# Design review of a minibinder against a MarR family regulator

The target was a MarR family transcriptional regulator from Nitrobacteraceae.

Target sequence: MPPRRTTLPTRSRIPNETDPPAAAGRRPRDRELVRTLVWNILSINSHMEDIRYFWAGVMRISGPQWLIVMAVHDLDRGNGVSVREVSAKLHVDPSFVTTQTKQLEKDGFMRRKPSSEDARVVLLSLSDKTYKGLANLSTQQEGVEDFVFSDLSEPELVRFTETLTMLRLRLEKASLRLAAEV

Starting binder: EKELAIAFLRFVIPRARDERTRRLLERLLRVVEELSEEELRSRGWSLVIQVSSSPSADSSKPEVGIFPLENGVAVRKREGGRTIDLYIWRD

Backbone model:
């Protein structure tokens, strides 16, 4: 048994150094299990991307254009969404958003109009055609969701979501710590 | 589905930004209340409700979006990590 740290955070009592504490609580991390988990996350993301590109294909737009449509759908509360807001949400260059939304407007998927508050700002909104397309896709999207998640109970989904949320936040912190060490 | 659409429209109407939008929603509510689902379909109405999870949604207050269409409306409500989209239109 390797020696272990004898420091305890509690102030009630320090165990005797000659007696190993209940050592069952300190295990080496199973690195193969962690690698399997990471590999599964990457594969899940890849498959979800493929599914998103399928929806884009049904609407006859590109995958990047689908992401822009989804970002506008998510952000718009009835007053339109600026190019900057979409650029920030997707982490893409504003010039790319401008180019793609001009093409989406030309193809009848999106509207571009000046803001009443600042005419230099272009506001994006979805066309009637796009909203109807999203509505018509909803049944097929729900069918795919049911196929993928039907074997998970609601408590299992809640617990899984909580674990993924914790991992997401911890990975974000790790990423920031690494960037600060440069 | 019709009962959910009625409840949702009643929730949204007081949250309309302007009177034109409120009147549109009130007209749509009357159409949905007065016609059966079969009558709606036979007269060319589409009524679709979609529920999805939105883990990043702030649950402190419901967020509502109202998007007028040529002959209908798209409405979205976000509350408690869920998004509900209601689409009503006539072809």
């Amino acid at each position: 048994m390797p020696p272990r740290r004898t420091t305890l955070p509690t102030r009630s009592r320090i165990p005797n150094e000659t007696d190993p504490p209940a050592a069952a609580g300190r295990r080496p991390r199973d690195r193969e299990l962690v690698r399997t988990l990471v590999w599964n996350i990457l594969s899940i993301n890849s498959h979800m991307e493929d599914i998103r590109y399928f929806w884009a294909g049904v609407m006859r737009i590109s995958g990047p254009q689908w992401l822009i449509v989804m970002a506008v759908h998510d952000l718009d509360r009835g007053n339109g969404v600026s190019v900057r807001e979409v650029s920030a949400k997707l982490h893409v260059d504003p010039s790319f958003v401008t180019t793609q939304t001009k093409q989406l407007e030309k193809d009848g998927f999106m509207r571009r109009k000046p803001s009443s508050e600042d005419a230099r700002v272009v506001l994006l909104s979805l066309s009637d055609k796009t909203y109807k397309g999203l509505a018509n896709l909803s049944t097929q999207q729900e069918g795919v969701e049911d196929f993928v998640f039907s074997d998970l109970s609601e408590p299992e989904l809640v617990r899984f979501t909580e674990t993924l949320t914790m991992l997401r936040l911890r990975l974000e912190k790790a990423s920031l710590r690494l960037a600060a060490e440069v | 589905e019709k009962e959910l659409a009625i409840a949702f429209l009643r929730f949204v109407i007081p949250r309309a930004r302007d009177e034109r939008t409120r009147r549109l929603l009130e007209r749509l509510l009357r159409v949905v209340e007065e016609l059966s689902e079969e009558e709606l379909r036979s007269r060319g109405w589409s009524l679709v409700i979609q529920v999805s999870s939105s883990p990043s949604a702030d649950s402190s207050k419901p967020e509502v979006g109202i998007f007028p269409l040529e002959n209908g409306v798209a409405v979205r409500k976000r509350e408690g990590g869920r998004t509900i989209d209601l689409y009503i239109w006539r072809d």

Nothing was measured in a lab: every structure and every outcome below was a computed prediction.

## Strands 1 and 4

The first mutant combined V48M and Y87F, and in terms of predicted binding it was far inferior to the starting design, which remained the template. Binder residues V48 and Y87 had both rested against target A135. The mutant could not be placed reliably on the target, so its contacts were unknown. A longer methionine may have crowded that spot, or the tyrosine hydroxyl may have mattered.

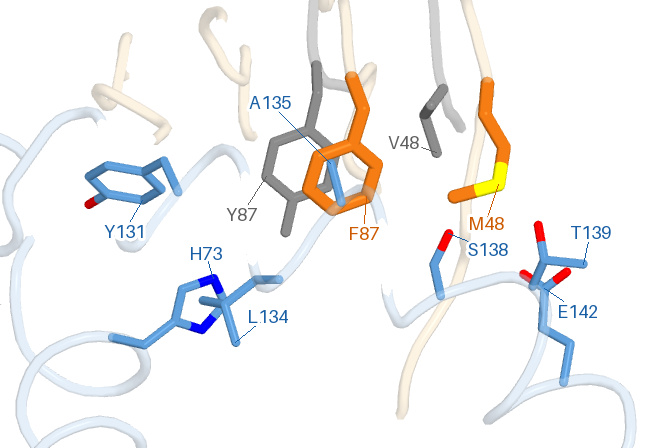
V48M and Y87F laid onto the earlier pose near target H73, Y131 and A135, with old side chains gray, new ones orange and target residues blue. Throughout, dashed lines are the polar contacts of just the one model drawn; the text goes by what most predictions agree on, which may be fewer bonds.

Put simply, Q50I was predicted to leave the binder sticking about as tightly as before, and it was not kept. The glutamine had touched target S138 and hydrogen-bonded to Q141. Isoleucine retained only the S138 contact, while binder W89 gained one with target N136. The hydrogen bond therefore seemed dispensable.

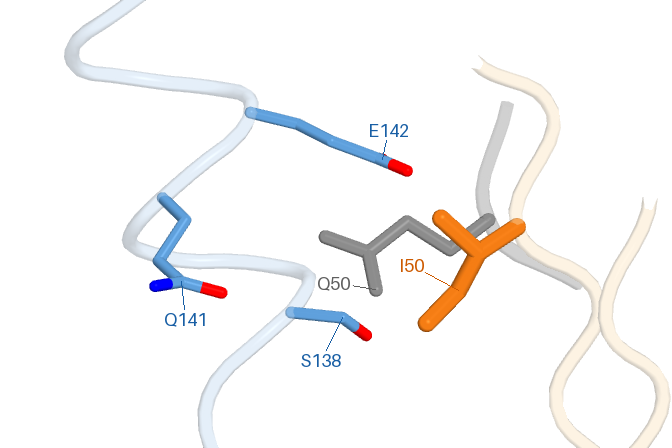
Q50I beside target S138, Q141 and E142.

## Strand 2

The mutant with G65A and F67N showed better predicted binding and became the template. The new methyl group at binder position 65 settled against target R77, which glycine had only grazed. Binder F67 had lain across target D76, R77, G78 and Y131; asparagine kept the Y131 contact and hydrogen-bonded to the G78 backbone. Binder R76 also gained a bond to the backbone of target D74. A small amide may have suited this polar loop better than a phenyl ring, though neither swap was tested alone.

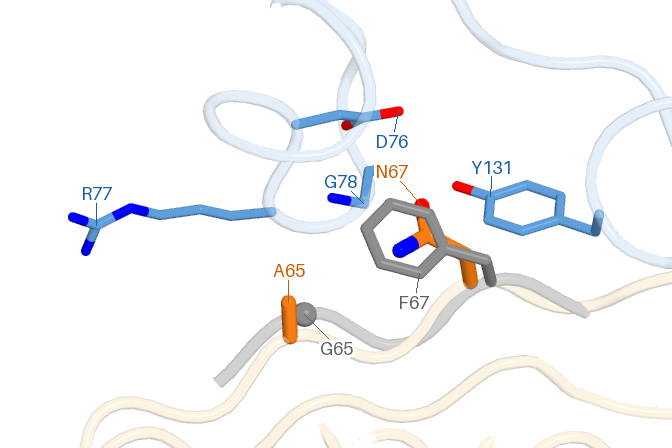
G65A and F67N with target D76, R77, G78 and Y131.

For modelled binding, L69M made the binder superior to the template, and it was carried forward. Leucine had contacted target D128 and Y131, and methionine reached K132 as well. Its longer, flexible chain presumably fitted along the helix, where the hydrocarbon stem of a lysine can offer a nonpolar surface. Elsewhere, binder R76 added a hydrogen bond to target H73.

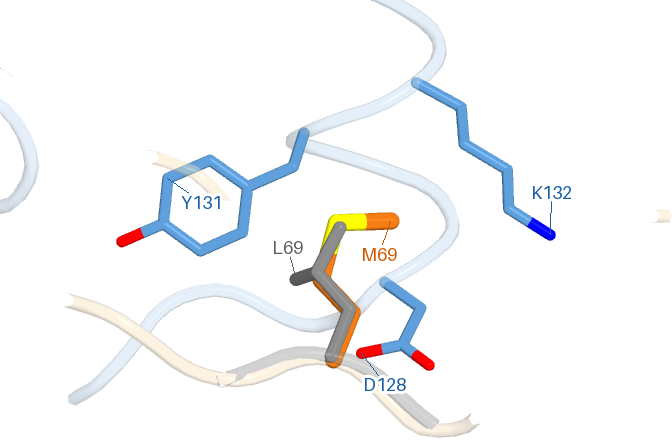
L69M against target D128, Y131 and K132.

## Around target H73 to R77, and a binder loop

Together, R76E and D91E were predicted to make the binder stick far less tightly, and both were dropped. Binder R76 had hydrogen-bonded to target H73 and formed a salt bridge with D74, whereas glutamate only brushed H73 and R77. Binder D91 had paired with target K132, a salt bridge that E91 lost despite having the same charge. The bond from binder Q50 to target Q141 went too. Reversing a charge beside the acidic D74 seemed the likelier cause, but the two effects could not be separated.

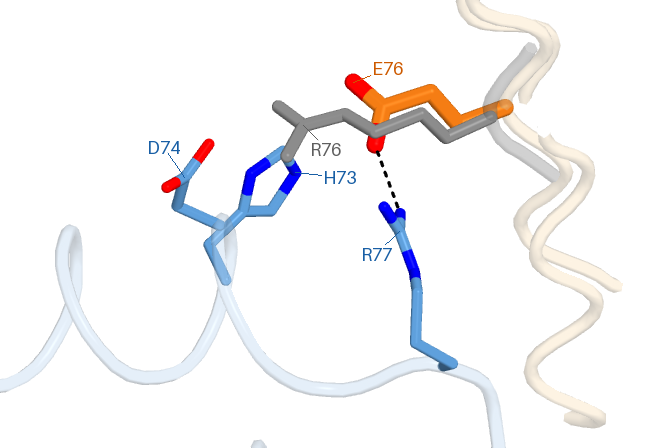
R76E near target H73, D74 and R77.

The A65N mutant showed poorer computed binding, so alanine stayed. Asparagine preserved the contact with target R77 and even added a hydrogen bond to it, but binder R78 now lay close to that same positive residue. Repulsion, or the cost of taking an amide out of water, may have outweighed the new bond.

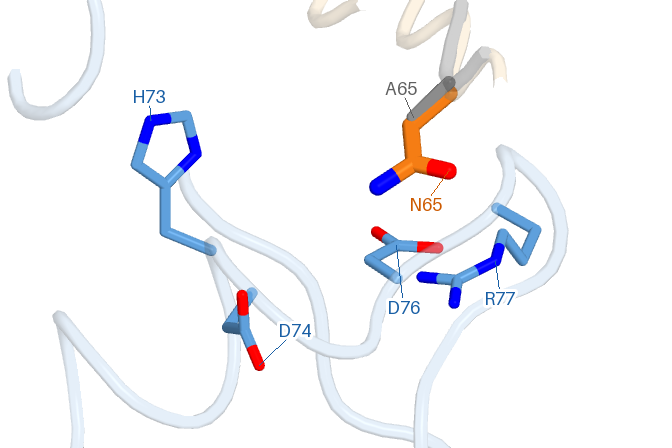
A65N among target H73, D74, D76 and R77.

In predicted binding, G80N left the binder on par with the template and was not adopted. Neither glycine nor asparagine made a lasting target contact from this loop, which was consistent with a neutral result.

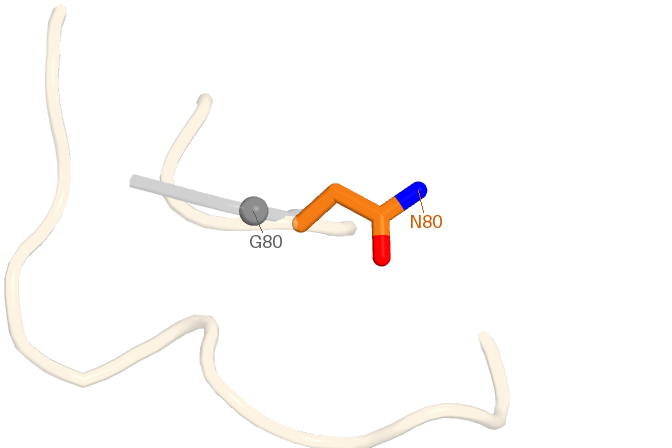
G80N, with no target residue close enough to be drawn.

## Facing the target helix at Y131

M69A was expected to loosen the binder's hold greatly, and methionine was retained. It had spanned target D128, Y131 and K132, and with alanine no dependable model of the complex emerged. A lone methyl group was probably too short to cover that stretch of helix.

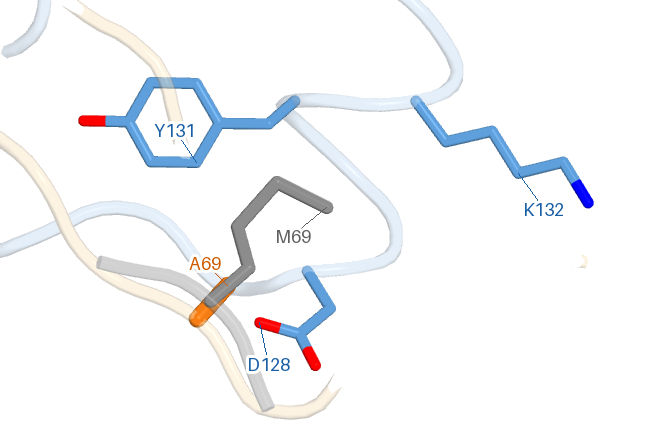
M69A with target D128, Y131 and K132.

The Y87T mutant showed far poorer predicted binding and was set aside. In the template, binder Y87 lay against target Y131 and A135 and hydrogen-bonded to H73. The mutant's position on the target was uncertain, but a short, branched threonine was unlikely to replace either the ring's surface or the reach of its hydroxyl.

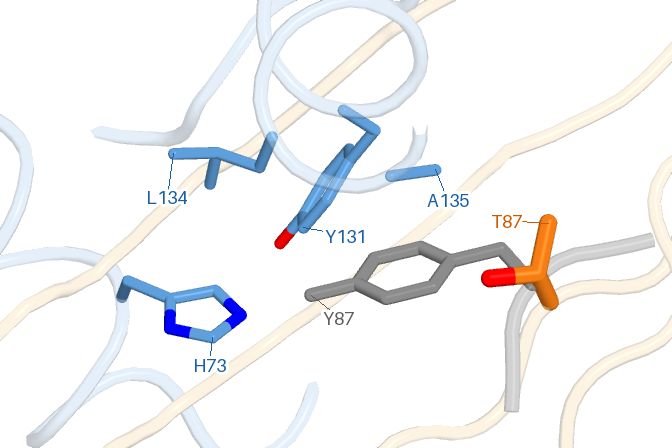
Y87T laid onto the earlier pose, with target H73, Y131, L134 and A135.

## The rim and positions away from the target

As to modelled binding, S52R with I66W made the binder far inferior to the template, which stood unchanged. Binder S52 had grazed target E145, while the arginine hydrogen-bonded to H73. At binder position 66, both side chains only skimmed target R77 and G78. Binder R17 lost its bond to target N79, and binder R76 and R78 both sat near target R77. Crowded positive charge or the bulk of tryptophan could have been responsible.

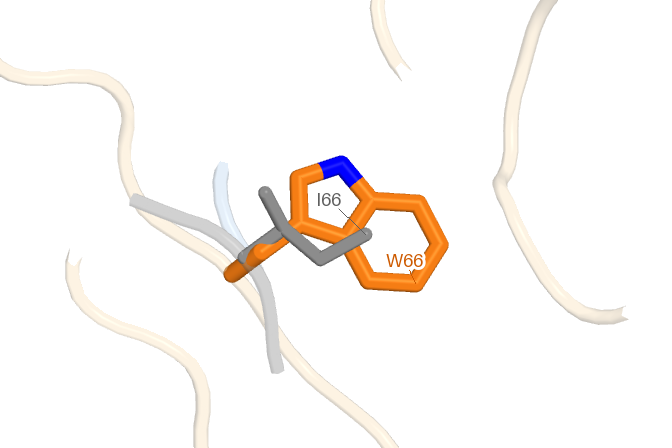
I66W, with no target residue near enough to appear.

In short, F8V with I84T was predicted to make the binder stick more tightly, and this mutant became the template. Neither position, in helix 1 and strand 4 respectively, had a steady target contact before or after. Elsewhere, binder Q50 lost its bond to target Q141, binder E63 its close fit against target R77, and binder R76 its bond to the target's H73 backbone. Binder R78 also came near target R77. These contacts did not explain the gain; the smaller side chains may have adjusted the binder's own fold.

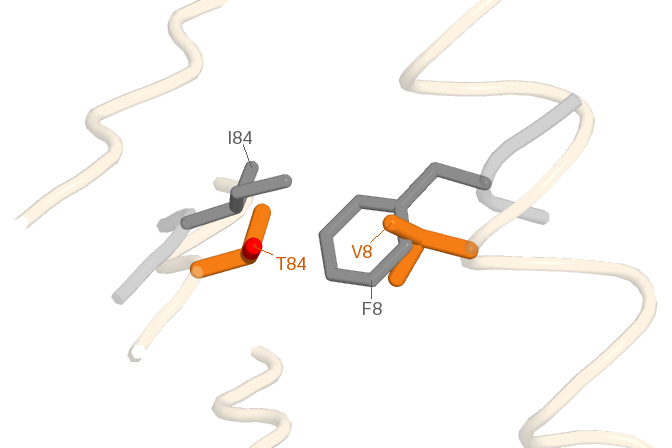
F8V and I84T, with no target residue within drawing range.

## Across the target's loop and helix

The mutant carrying R17Q and E63D showed essentially unchanged computed binding and was not taken forward. Binder R17 had hydrogen-bonded to the backbone of target G78, which glutamine scarcely reached. Aspartate at binder position 63 kept the salt bridge to target R77, suggesting that either acid could serve.

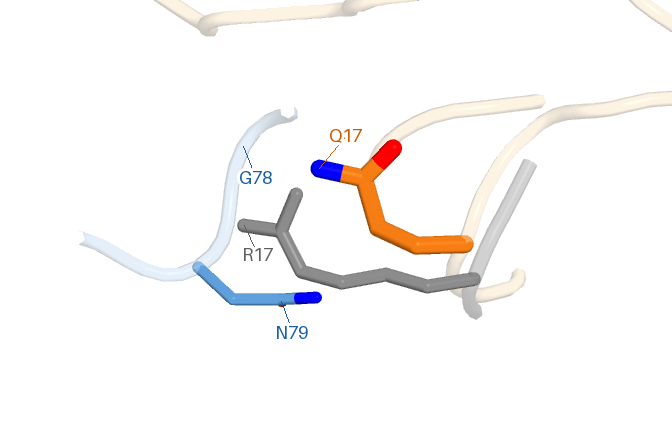
R17Q next to target G78 and N79.

In terms of predicted binding, N67D with Y87F fell far below the template and was discarded. Binder N67 had by then been both touching and hydrogen-bonding to target Y131, with binder Y87 bonded to target H73. No trustworthy placement was found for the mutant. Aspartate introduced a charge and removed the amide's hydrogen-bond donor, while phenylalanine lacked the hydroxyl. Both mutants containing Y87F fared badly, but each carried another swap.

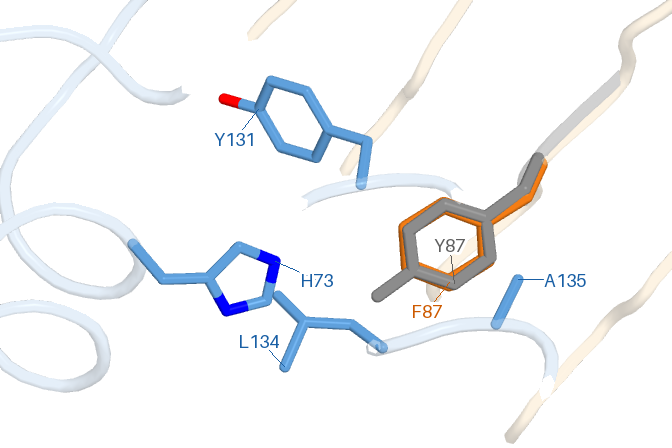
Y87F laid onto the earlier pose beside target H73, Y131, L134 and A135.

N67G with E70L was modelled as sticking much less tightly, so the template was kept. Glycine lost the hydrogen bond to target Y131 and nearly all contact with it. Leucine preserved the backbone bond from binder position 70 to target D128 and removed a negative charge close to that acid. Binder Y87 gained contact with target L134 but lost its bond to H73. Losing the asparagine looked the more probable cause, although leucine could not be cleared.

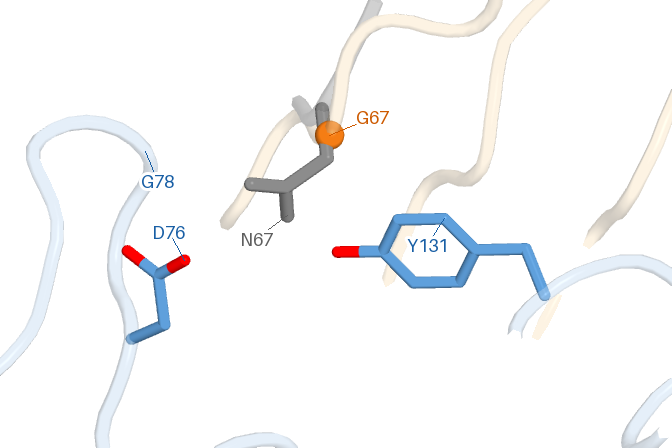
N67G with target D76, G78 and Y131.

The mutant with A65Q and W89Y showed far poorer predicted binding and was not kept. Glutamine hydrogen-bonded to the backbone of target H73 and D76. Binder W89 had covered target K132 and A135; tyrosine kept K132, gave up A135 and bonded to N136. Meanwhile, binder Y87 again lost its bond to target H73, and binder Q50 left target E142. The added hydrogen bonds apparently did not make up for the contacts lost.

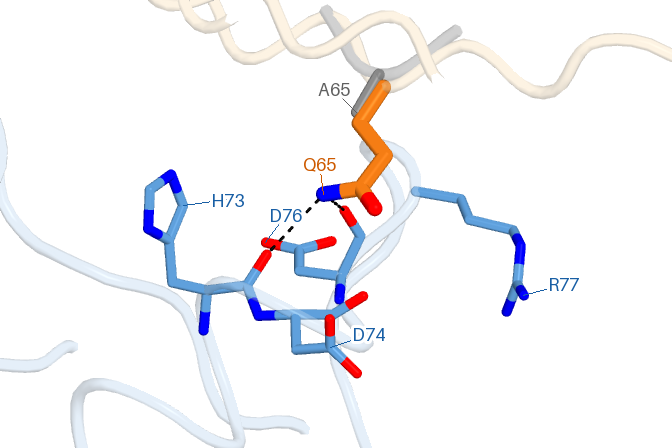
A65Q beside target H73, D74, D76 and R77.

## The interface as a whole

The best design carried F8V, G65A, F67N, L69M and I84T. It was predicted to bind far better than the starting design, with a confidently modelled interface.

Final binder: EKELAIAVLRFVIPRARDERTRRLLERLLRVVEELSEEELRSRGWSLVIQVSSSPSADSSKPEVAINPMENGVAVRKREGGRTTDLYIWRD

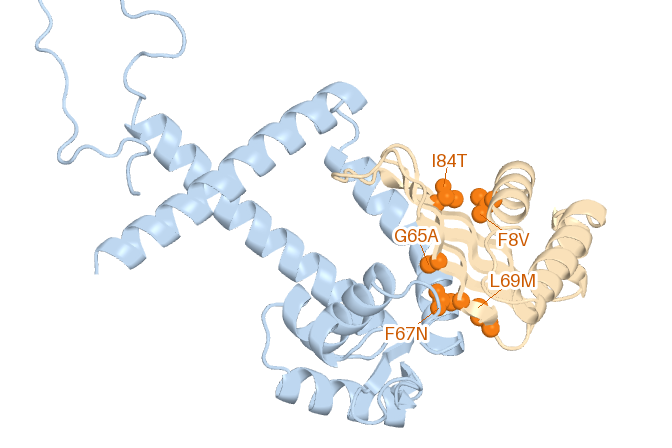
The final complex, with the target pale blue, the binder pale orange and the side chains changed from the start as orange spheres.

Along the target helix from D128 to A135, the predictions favored broad nonpolar cover: a long, flexible side chain at binder position 69 and the aromatic Y87 and W89, supported by V48 and A74. Between that helix and the target's R77 loop, they preferred the binder's small A65 together with the neutral amide N67. Charged partners surrounded this patch, with binder R76 and R78 meeting target D74, an acid at binder position 63 meeting target R77, and binder D91 meeting target K132. Binder R76 and Y87 both hydrogen-bonded to target H73.

Single swaps argued against alanine at binder position 69, threonine at 87 and asparagine at 65. Paired swaps warned, less specifically, against reversing the charge at 76, removing the hydroxyl at 87, or placing glycine or aspartate at 67. Binder positions 17, 50 and 80 tolerated the changes tried, and the smaller V8 and T84 helped as a pair from outside the interface. Overall, the predictions favored preserving the cover over the target helix and the bonds to H73 above adding new hydrogen bonds.